# Substitutions in a minibinder against an archaeal acetyltransferase

The target is a GNAT family N-acetyltransferase from Archaea, possibly one domain of the full protein. Its binding site spans helices, strands and loops, and the binder is a helical protein of 77 residues.

Target sequence: MSLAIEPARDELALVRRLLAANGLPHADVHDKPQAFHLIHRADELVGAAGLEIHDPHALLRSLVFRPRHRGHGHGTEICRRLERRAQTQDVQTMYLLTTTAAGFFRQRGYEVIKRTAAPAAIQRTSEFSKLCPASATCMAKPLDSSSTNRGR

Starting binder: NEKEEKRKRIVKTFMDMVTFILGVDKDSEEYKELKEFAEEFYEKNEEKFTKENLEKMLDEALEEMKKLLEKLRKKRQ

The predicted pose of the binder on its target:
């Protein structure tokens, strides 16, 4: 059964509560109504994810799944689809902060960088400047708008 | 109609919190009973579900559903 990724639309209050329940930054959700998505499998809510476009860059944030839905390749599929969405908007590089999932993102082609090496627009986001702990690892992945190099 | 669509949307939001936050299995008896509670909660408070009050009402509903869930689990044991 494939995953459905849909804009949260009028469900931002739900998104906020899902993120809060999982210990993720959530104070700015209502300020960014177009960034958040709900993820369903069949009609069951299984996760959430955020994609902030800061042309020509993007920030992947708030990727979370219910515990029983973790470890099924869902994170990989959602990352791929959000990266492709960013590519169609001419985003050149995806950035993220993570405290626990650096290994997962490295397997997805992300590399650790210093936070100060991120573009100013990314550094000014609420995630980078206020909400995520200083201990979070900053990672980046170049996106190719015409690449035929698909991961295995 | 618009009233029924709003009701369905809010009740779905409640039940997403039940499964995602409270960890209740969609196929469980607790889920069914919490859904009945959620529908009653919406009906009793329909006029309070405004854009300004939505977060307060979601928090109130979640707390009540959590209390009900605890009672349901104790009765089964």
């Amino acid at each position: 059964m494939s995953l459905a990724i849909e804009p949260a639309r009028d469900e931002l209050a739900l998104v906020r509560r899902l993120l809060a329940a999982n210990g993720l930054p959530h104070a700015d959700v209502h300020d960014k109504p177009q960034a958040f998505h709900l993820i369903h499998r069949a009609d069951e809510l299984v996760g959430a994810a955020g994609l902030e476009i800061h042309d020509p860059h993007a920030l992947l944030r708030s990727l979370v799944f219910r515990p029983r839905h973790r470890g099924h390749g869902h994170g990989t599929e959602i990352c791929r689809r959000l990266e492709r969405r960013a590519q169609t908007q001419d985003v050149q590089t995806m950035y993220l902060l993570t405290t626990t999932a650096a290994g997962f993102f490295r397997q997805r082609g992300y590399e650790v960088i210093k936070r100060t090496a991120a573009p100013a627009a990314i550094q000014r986001t609420s995630e980078f400047s206020k909400l995520c702990p200083a201990s979070a690892t900053c990672m980046a992945k170049p996106l190719d708008s015409s690449s035929t190099n698909r991961g295995r | 109609n618009e009233k029924e669509e709003k009701r369905k949307r809010i009740v779905k939001t409640f039940m997403d919190m039940v499964t995602f936050i409270l960890g209740v299995d969609k196929d469980s008896e607790e889920y069914k009973e919490l859904k009945e509670f959620a529908e009653e909660f919406y009906e009793k408070n329909e006029e309070k579900f405004t854009k300004e009050n939505l977060e307060k009402m979601l928090d109130e509903a979640l707390e009540e559903m959590k209390k009900l869930l605890e009672k349901l689990r104790k009765k089964r044991q």

All structures and binding effects here are computed predictions, not experimental measurements. Each variant is built on the current lead, initially the starting binder, and compared with it.

## R9K + D16K + G23D

Problem: In the binder's first helix, Arg9 grazes target Glu11, and Asp16 packs against target Leu14 and Leu45. Binder loop residue Gly23 lies at the edge of target Arg66. Identify the predicted impact of R9K + D16K + G23D on binding strength.

Solution: Predicted binding strength increases, and this variant becomes the current lead. Binder Lys9, Lys16 and Asp23 form salt bridges with target Asp10, Glu11 and Arg66, respectively. Lys16 keeps the leucine contacts, though binder Thr13 loses a hydrogen bond to target Glu11. Better charge matching probably explains the gain, but no single substitution can take the credit.

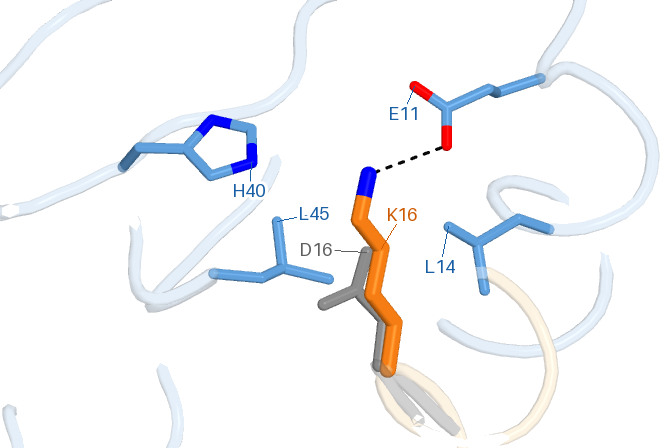
D16K beside target Glu11, Leu14, His40 and Leu45, with the old side chain gray, the new one orange and target residues blue. These views use one predicted model apiece and draw its polar contacts as dashes; some don't hold up in repeat predictions, and the text doesn't count them.

## T13S + K16E + E55Q

Problem: Binder Thr13 touches target Leu14, and binder Lys16 pairs with target Glu11. Glu55, in the binder's third helix, forms salt bridges with target Arg16 and Arg17 and a hydrogen bond with target His30. True or false: T13S + K16E + E55Q is predicted to outperform the current lead.

Solution: False, it is predicted to underperform badly. Binder Ser13 makes only faint contact, Glu16 loses its partner, and neutral Gln55 forms no salt bridges. Broken charge pairs on both helices are the likely cause.

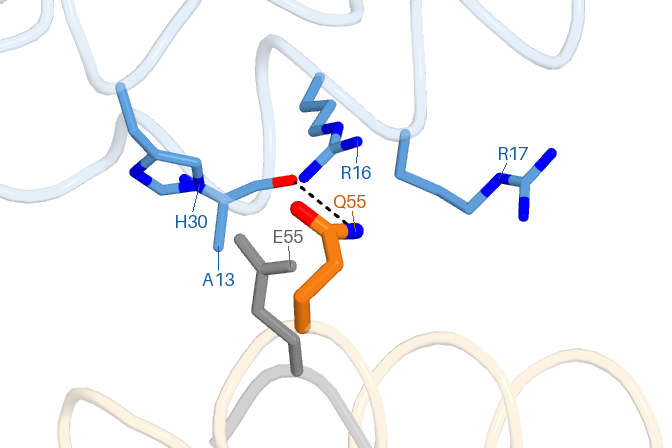
E55Q with target Ala13, Arg16, Arg17 and His30.

## I21A + D25E + L54F

Problem: Binder Ile21 rests against target Arg17, Leu18 and Ala21. Binder Asp25 pairs with target Arg68, and binder Leu54 brushes target Ala13. Is I21A + D25E + L54F predicted to bind more strongly or more weakly than the current lead?

Solution: Much more weakly, and the model finds no reliable binding arrangement. Alanine may leave a gap where isoleucine meets the target helix, although the other substitutions could contribute.

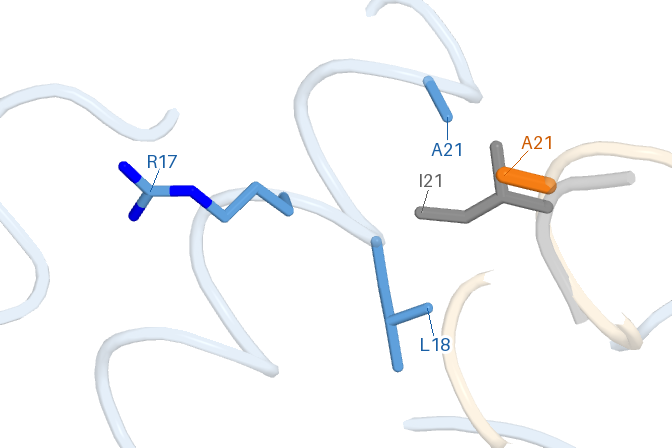
I21A with target Arg17, Leu18 and Ala21.

## D25E + E55D + L58F

Problem: Binder Asp25 pairs with target Arg68, and binder Glu55 with target Arg16 and Arg17. Binder Leu58 packs against target Ala13 and Arg17. How does D25E + E55D + L58F affect predicted binding strength?

Solution: It decreases. Both acids keep their salt bridges, but the shorter binder Asp55 packs less extensively, and binder Phe58 loses target Arg17. Shape therefore seems to matter even when charge is preserved.

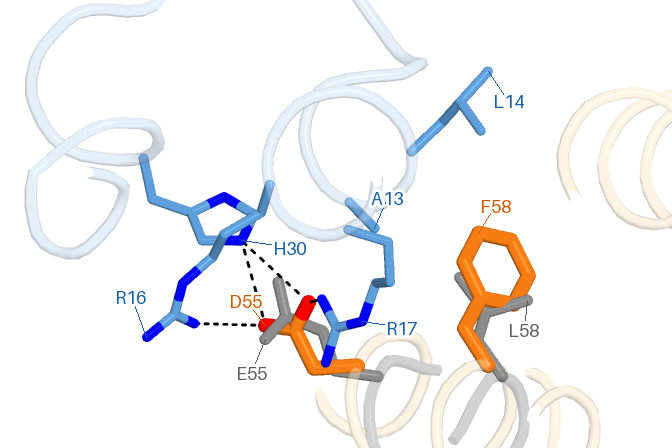
E55D and L58F with target Ala13, Leu14, Arg16, Arg17 and His30.

## E55R

Problem: Binder Glu55 touches target Ala13, Arg16, Arg17 and His30. True or false: E55R is expected to outperform the current lead.

Solution: False, it is expected to fall far behind. The salt bridges and hydrogen bonds disappear, and binder Arg55 sits close to target Arg16. Attraction has probably turned into repulsion.

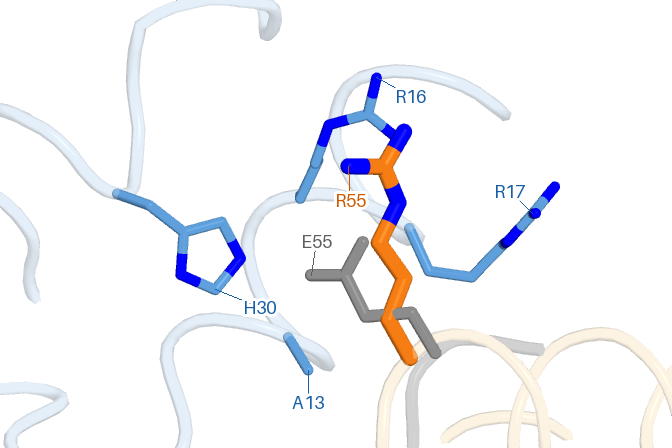
E55R with target Ala13, Arg16, Arg17 and His30.

## I21K + V24D + D59W

Problem: Binder Ile21 lies against target Arg17, Leu18 and Ala21, binder Val24 skims target Arg66, and binder Asp59 pairs with target Arg17. Is I21K + V24D + D59W a stronger or weaker binder in the model?

Solution: Far weaker, with no dependable placement on the target. Lysine would bring positive charge to a largely nonpolar contact beside an arginine, and tryptophan cannot form a salt bridge. Either could be responsible.

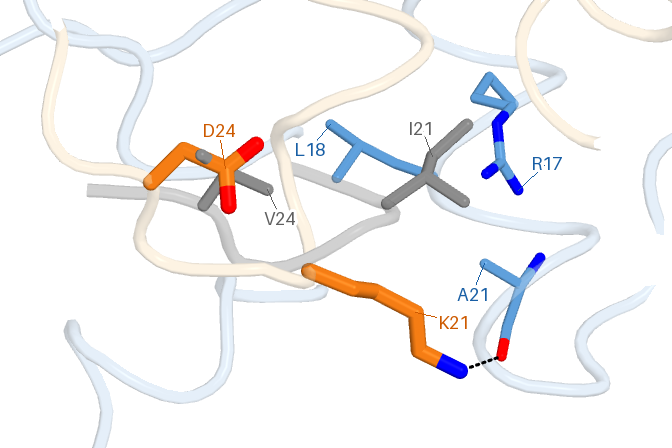
I21K and V24D with target Arg17, Leu18 and Ala21.

## E55L

Problem: Binder Glu55 combines packing with polar bonds to target Arg16, Arg17 and His30. Identify the predicted impact of E55L on binding strength.

Solution: Predicted strength drops sharply. Leucine still touches target Ala13 and His30 but makes none of those bonds. With no repulsive charge introduced, this suggests that the acid itself is valuable.

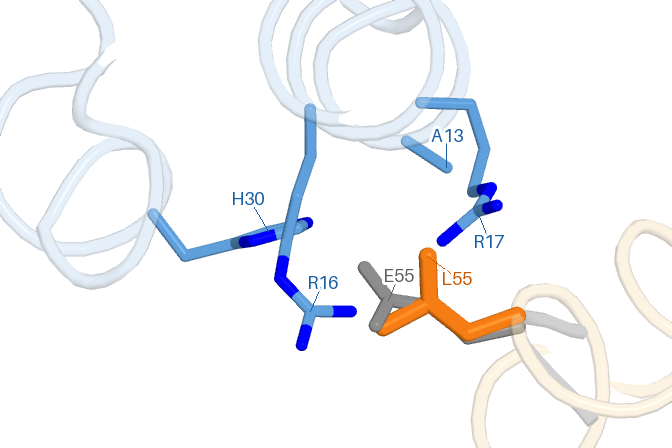
E55L with target Ala13, Arg16, Arg17 and His30.

## T19N + I21L + L58R

Problem: The backbone of binder Thr19 hydrogen-bonds to target Arg66, while binder Ile21 and Leu58 both pack against target Arg17. True or false: T19N + I21L + L58R would beat the current lead in predicted binding.

Solution: False, it is predicted to do much worse, and its position on the target is uncertain. Binder Arg58 may repel target Arg17, and leucine may fit position 21 less well than isoleucine. These effects cannot be separated.

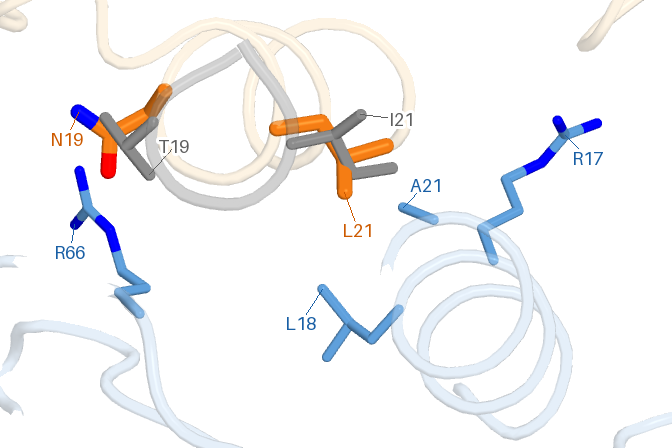
I21L and T19N with target Arg17, Leu18, Ala21 and Arg66.

## D23Y

Problem: Binder loop residue Asp23 forms a salt bridge with target Arg66. Is D23Y predicted to be stronger or weaker than the current lead?

Solution: Weaker. Tyrosine packs against target Pro67 but gives up the salt bridge, apparently a poor trade on this positively charged loop.

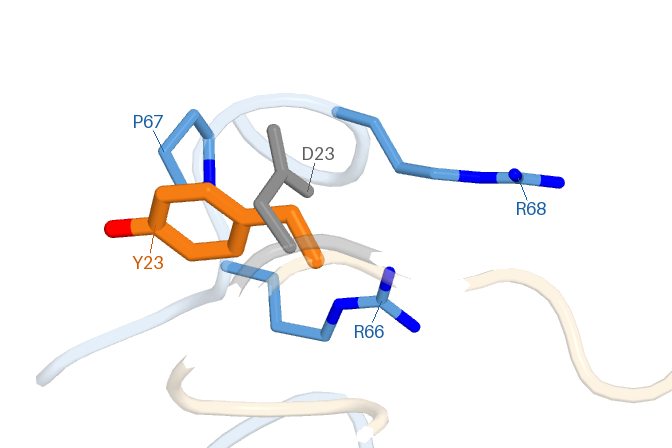
D23Y with target Arg66, Pro67 and Arg68.

## F20L

Problem: Phe20, in the binder's first helix, contacts target Leu18, Leu45, Val46, Gly47, Phe65 and Arg66. What does F20L do to predicted binding strength?

Solution: It increases, making this variant the current lead. Leucine keeps target Leu18, Leu45, Val46 and Arg66. Binder Asp23 now also touches target Pro67 and Arg68 and hydrogen-bonds to the latter's backbone. The smaller side chain may let the binder's loop settle closer, outweighing losses elsewhere, including the salt bridge from binder Lys9.

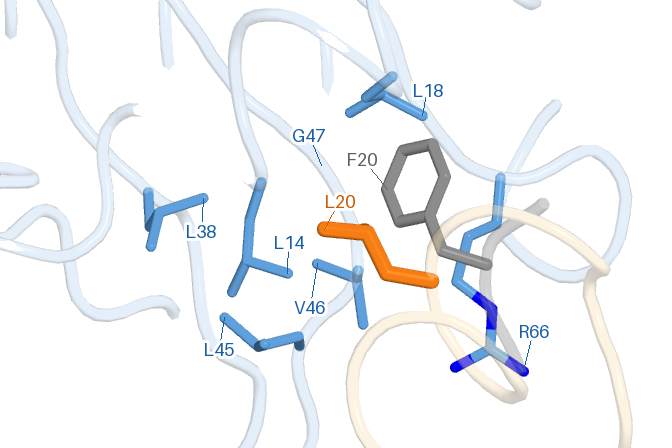
F20L with target Leu14, Leu18, Leu38, Leu45, Val46, Gly47 and Arg66.

## K9R + T19A + L62A

Problem: Binder Lys9 and Leu62 only graze target Asp10 and Arg17, respectively, and the backbone of binder Thr19 bonds to target Arg66. True or false: K9R + T19A + L62A is predicted to outperform the current lead.

Solution: False, it is predicted to be far worse, with no trustworthy docking. The old contacts do not explain this, since alanine could make the same backbone bond.

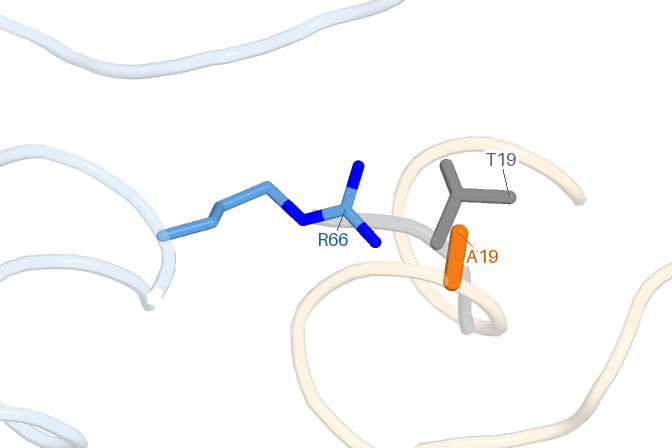
T19A with target Arg66.

## E55D + L58N + L62M

Problem: Binder Glu55 pairs with target Arg16 and Arg17, while binder Leu58 and, more faintly, Leu62 touch Arg17. Is E55D + L58N + L62M expected to bind more strongly or more weakly?

Solution: Much more weakly, and the model cannot place it with confidence. A shorter acid together with a polar replacement for leucine may undermine the fit around target Arg17.

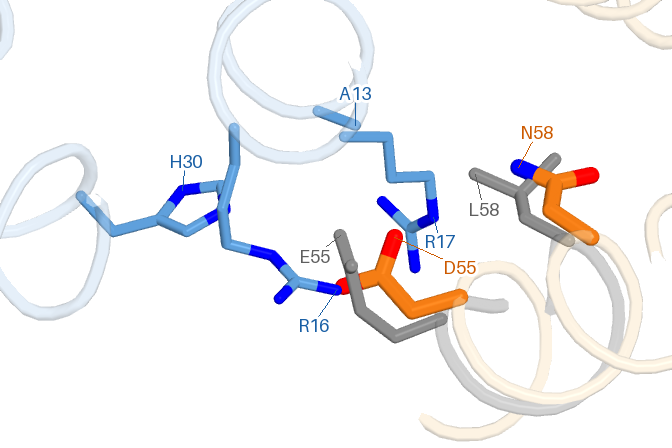
E55D and L58N, overlaid on the earlier design's pose, with target Ala13, Arg16, Arg17 and His30.

## K9L + V24I + D59P

Problem: Binder Lys9 and Val24 make marginal contact with target Asp10 and Arg66, respectively. Binder Asp59 pairs with target Arg16 and Arg17. Identify the predicted impact of K9L + V24I + D59P.

Solution: Predicted binding strength falls steeply. Binder Leu9 and Pro59 have no stable contacts, Ile24 stays peripheral, and the first helix loses some hydrophobic packing. Proline is a plausible culprit, since it removes the acid and may distort the third helix.

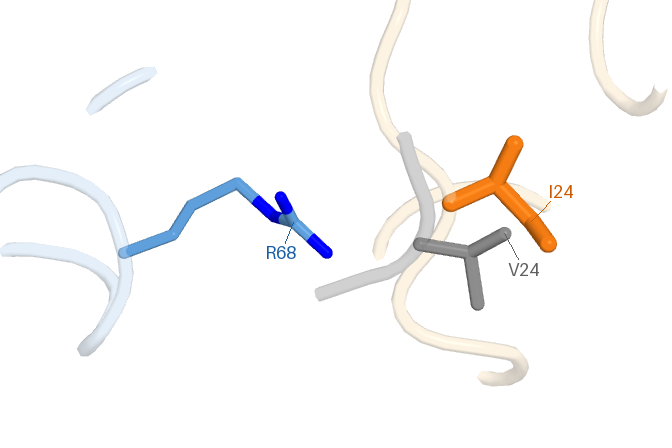
V24I with target Arg68.

## L54Y + E63K + R73Y

Problem: In the binder's third helix, Leu54 and Glu63 have no lasting target contacts, while Arg73 lies near target Arg68. True or false: L54Y + E63K + R73Y would outperform the current lead in the model.

Solution: True, it is predicted to bind better and becomes the current lead. None of the new residues touches the target consistently. Relief of repulsion between the two arginines may help, but R73Y is not tested alone.

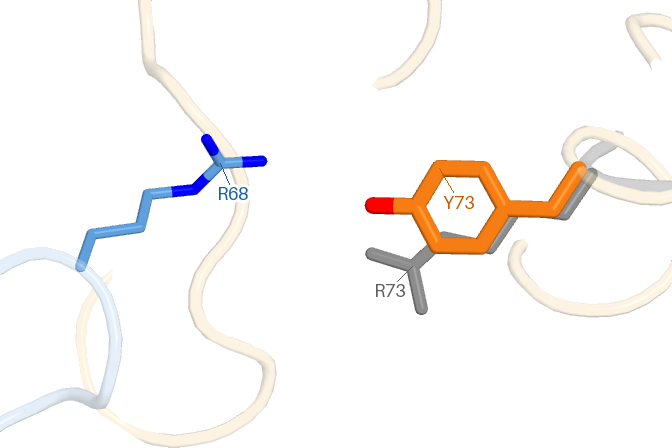
R73Y with target Arg68.

## K35E + K67E + L68Y

Problem: Lys35 in the binder's second helix, and Lys67 and Leu68 in its third, make no persistent target contact. Is K35E + K67E + L68Y predicted to be stronger or weaker?

Solution: Neither, it is about on par, so the current lead stays. The replacements also make no persistent contact, which probably explains why they matter little.

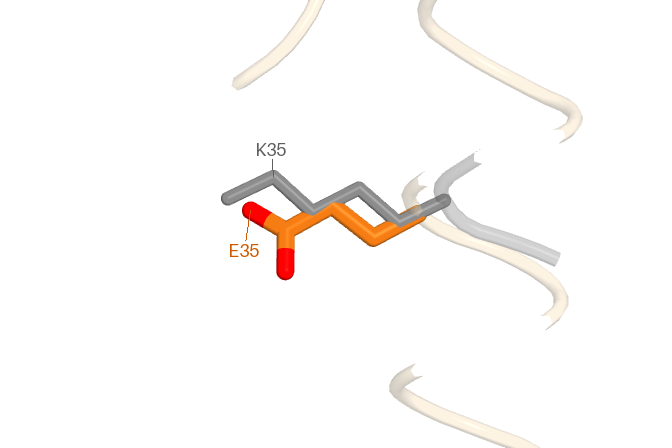
K35E, with no target residue near enough to draw.

## T19I

Problem: Binder Thr19 hydrogen-bonds to target Arg66 through its backbone. How does T19I affect predicted binding strength?

Solution: It is essentially unaffected, and the substitution is not kept. Isoleucine preserves the backbone bond, so threonine's hydroxyl appears dispensable. A few added contacts at binder Leu20 and Glu55 bring no clear benefit.

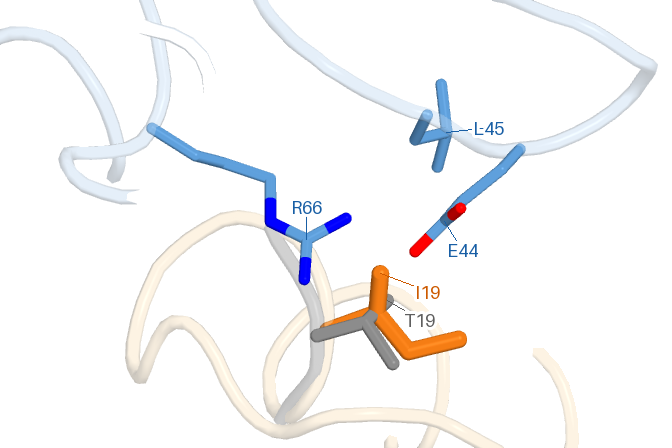
T19I with target Glu44, Leu45 and Arg66.

## The resulting design

The best design carries R9K + D16K + F20L + G23D + L54Y + E63K + R73Y. It is predicted to bind far better than the starting binder, with a confidently modelled interface.

Final binder: NEKEEKRKKIVKTFMKMVTLILDVDKDSEEYKELKEFAEEFYEKNEEKFTKENYEKMLDEALKEMKKLLEKLYKKRQ

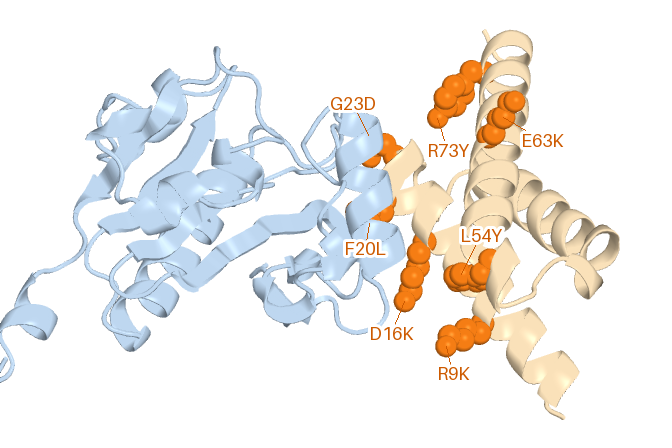
The final complex, with the target pale blue, the binder pale orange and side chains that differ from the start as orange spheres.

## What this target wants

The predictions favor a hydrophobic center flanked by matched charges. In the center, binder position 20 does better with leucine than phenylalanine against target Leu18, Leu45 and Val46. Binder Ile21 covers target Arg17 and Leu18, and every variant replacing it does much worse, though always alongside other substitutions. Binder position 19 bonds to target Arg66 through its backbone and accepts threonine or isoleucine.

Around that center, the model favors lysine at binder position 16 for target Glu11, aspartate at 23 for target Arg66 and Arg68, and Glu55 and Asp59 for target Arg17. Single substitutions support the acids at 23 and 55 most directly.

The predictions argue against an uncharged or positive residue at binder position 55 and against tyrosine at 23. More tentatively, they discourage replacing binder Leu58, putting proline in the third helix, or placing positive charge beside the target's arginines.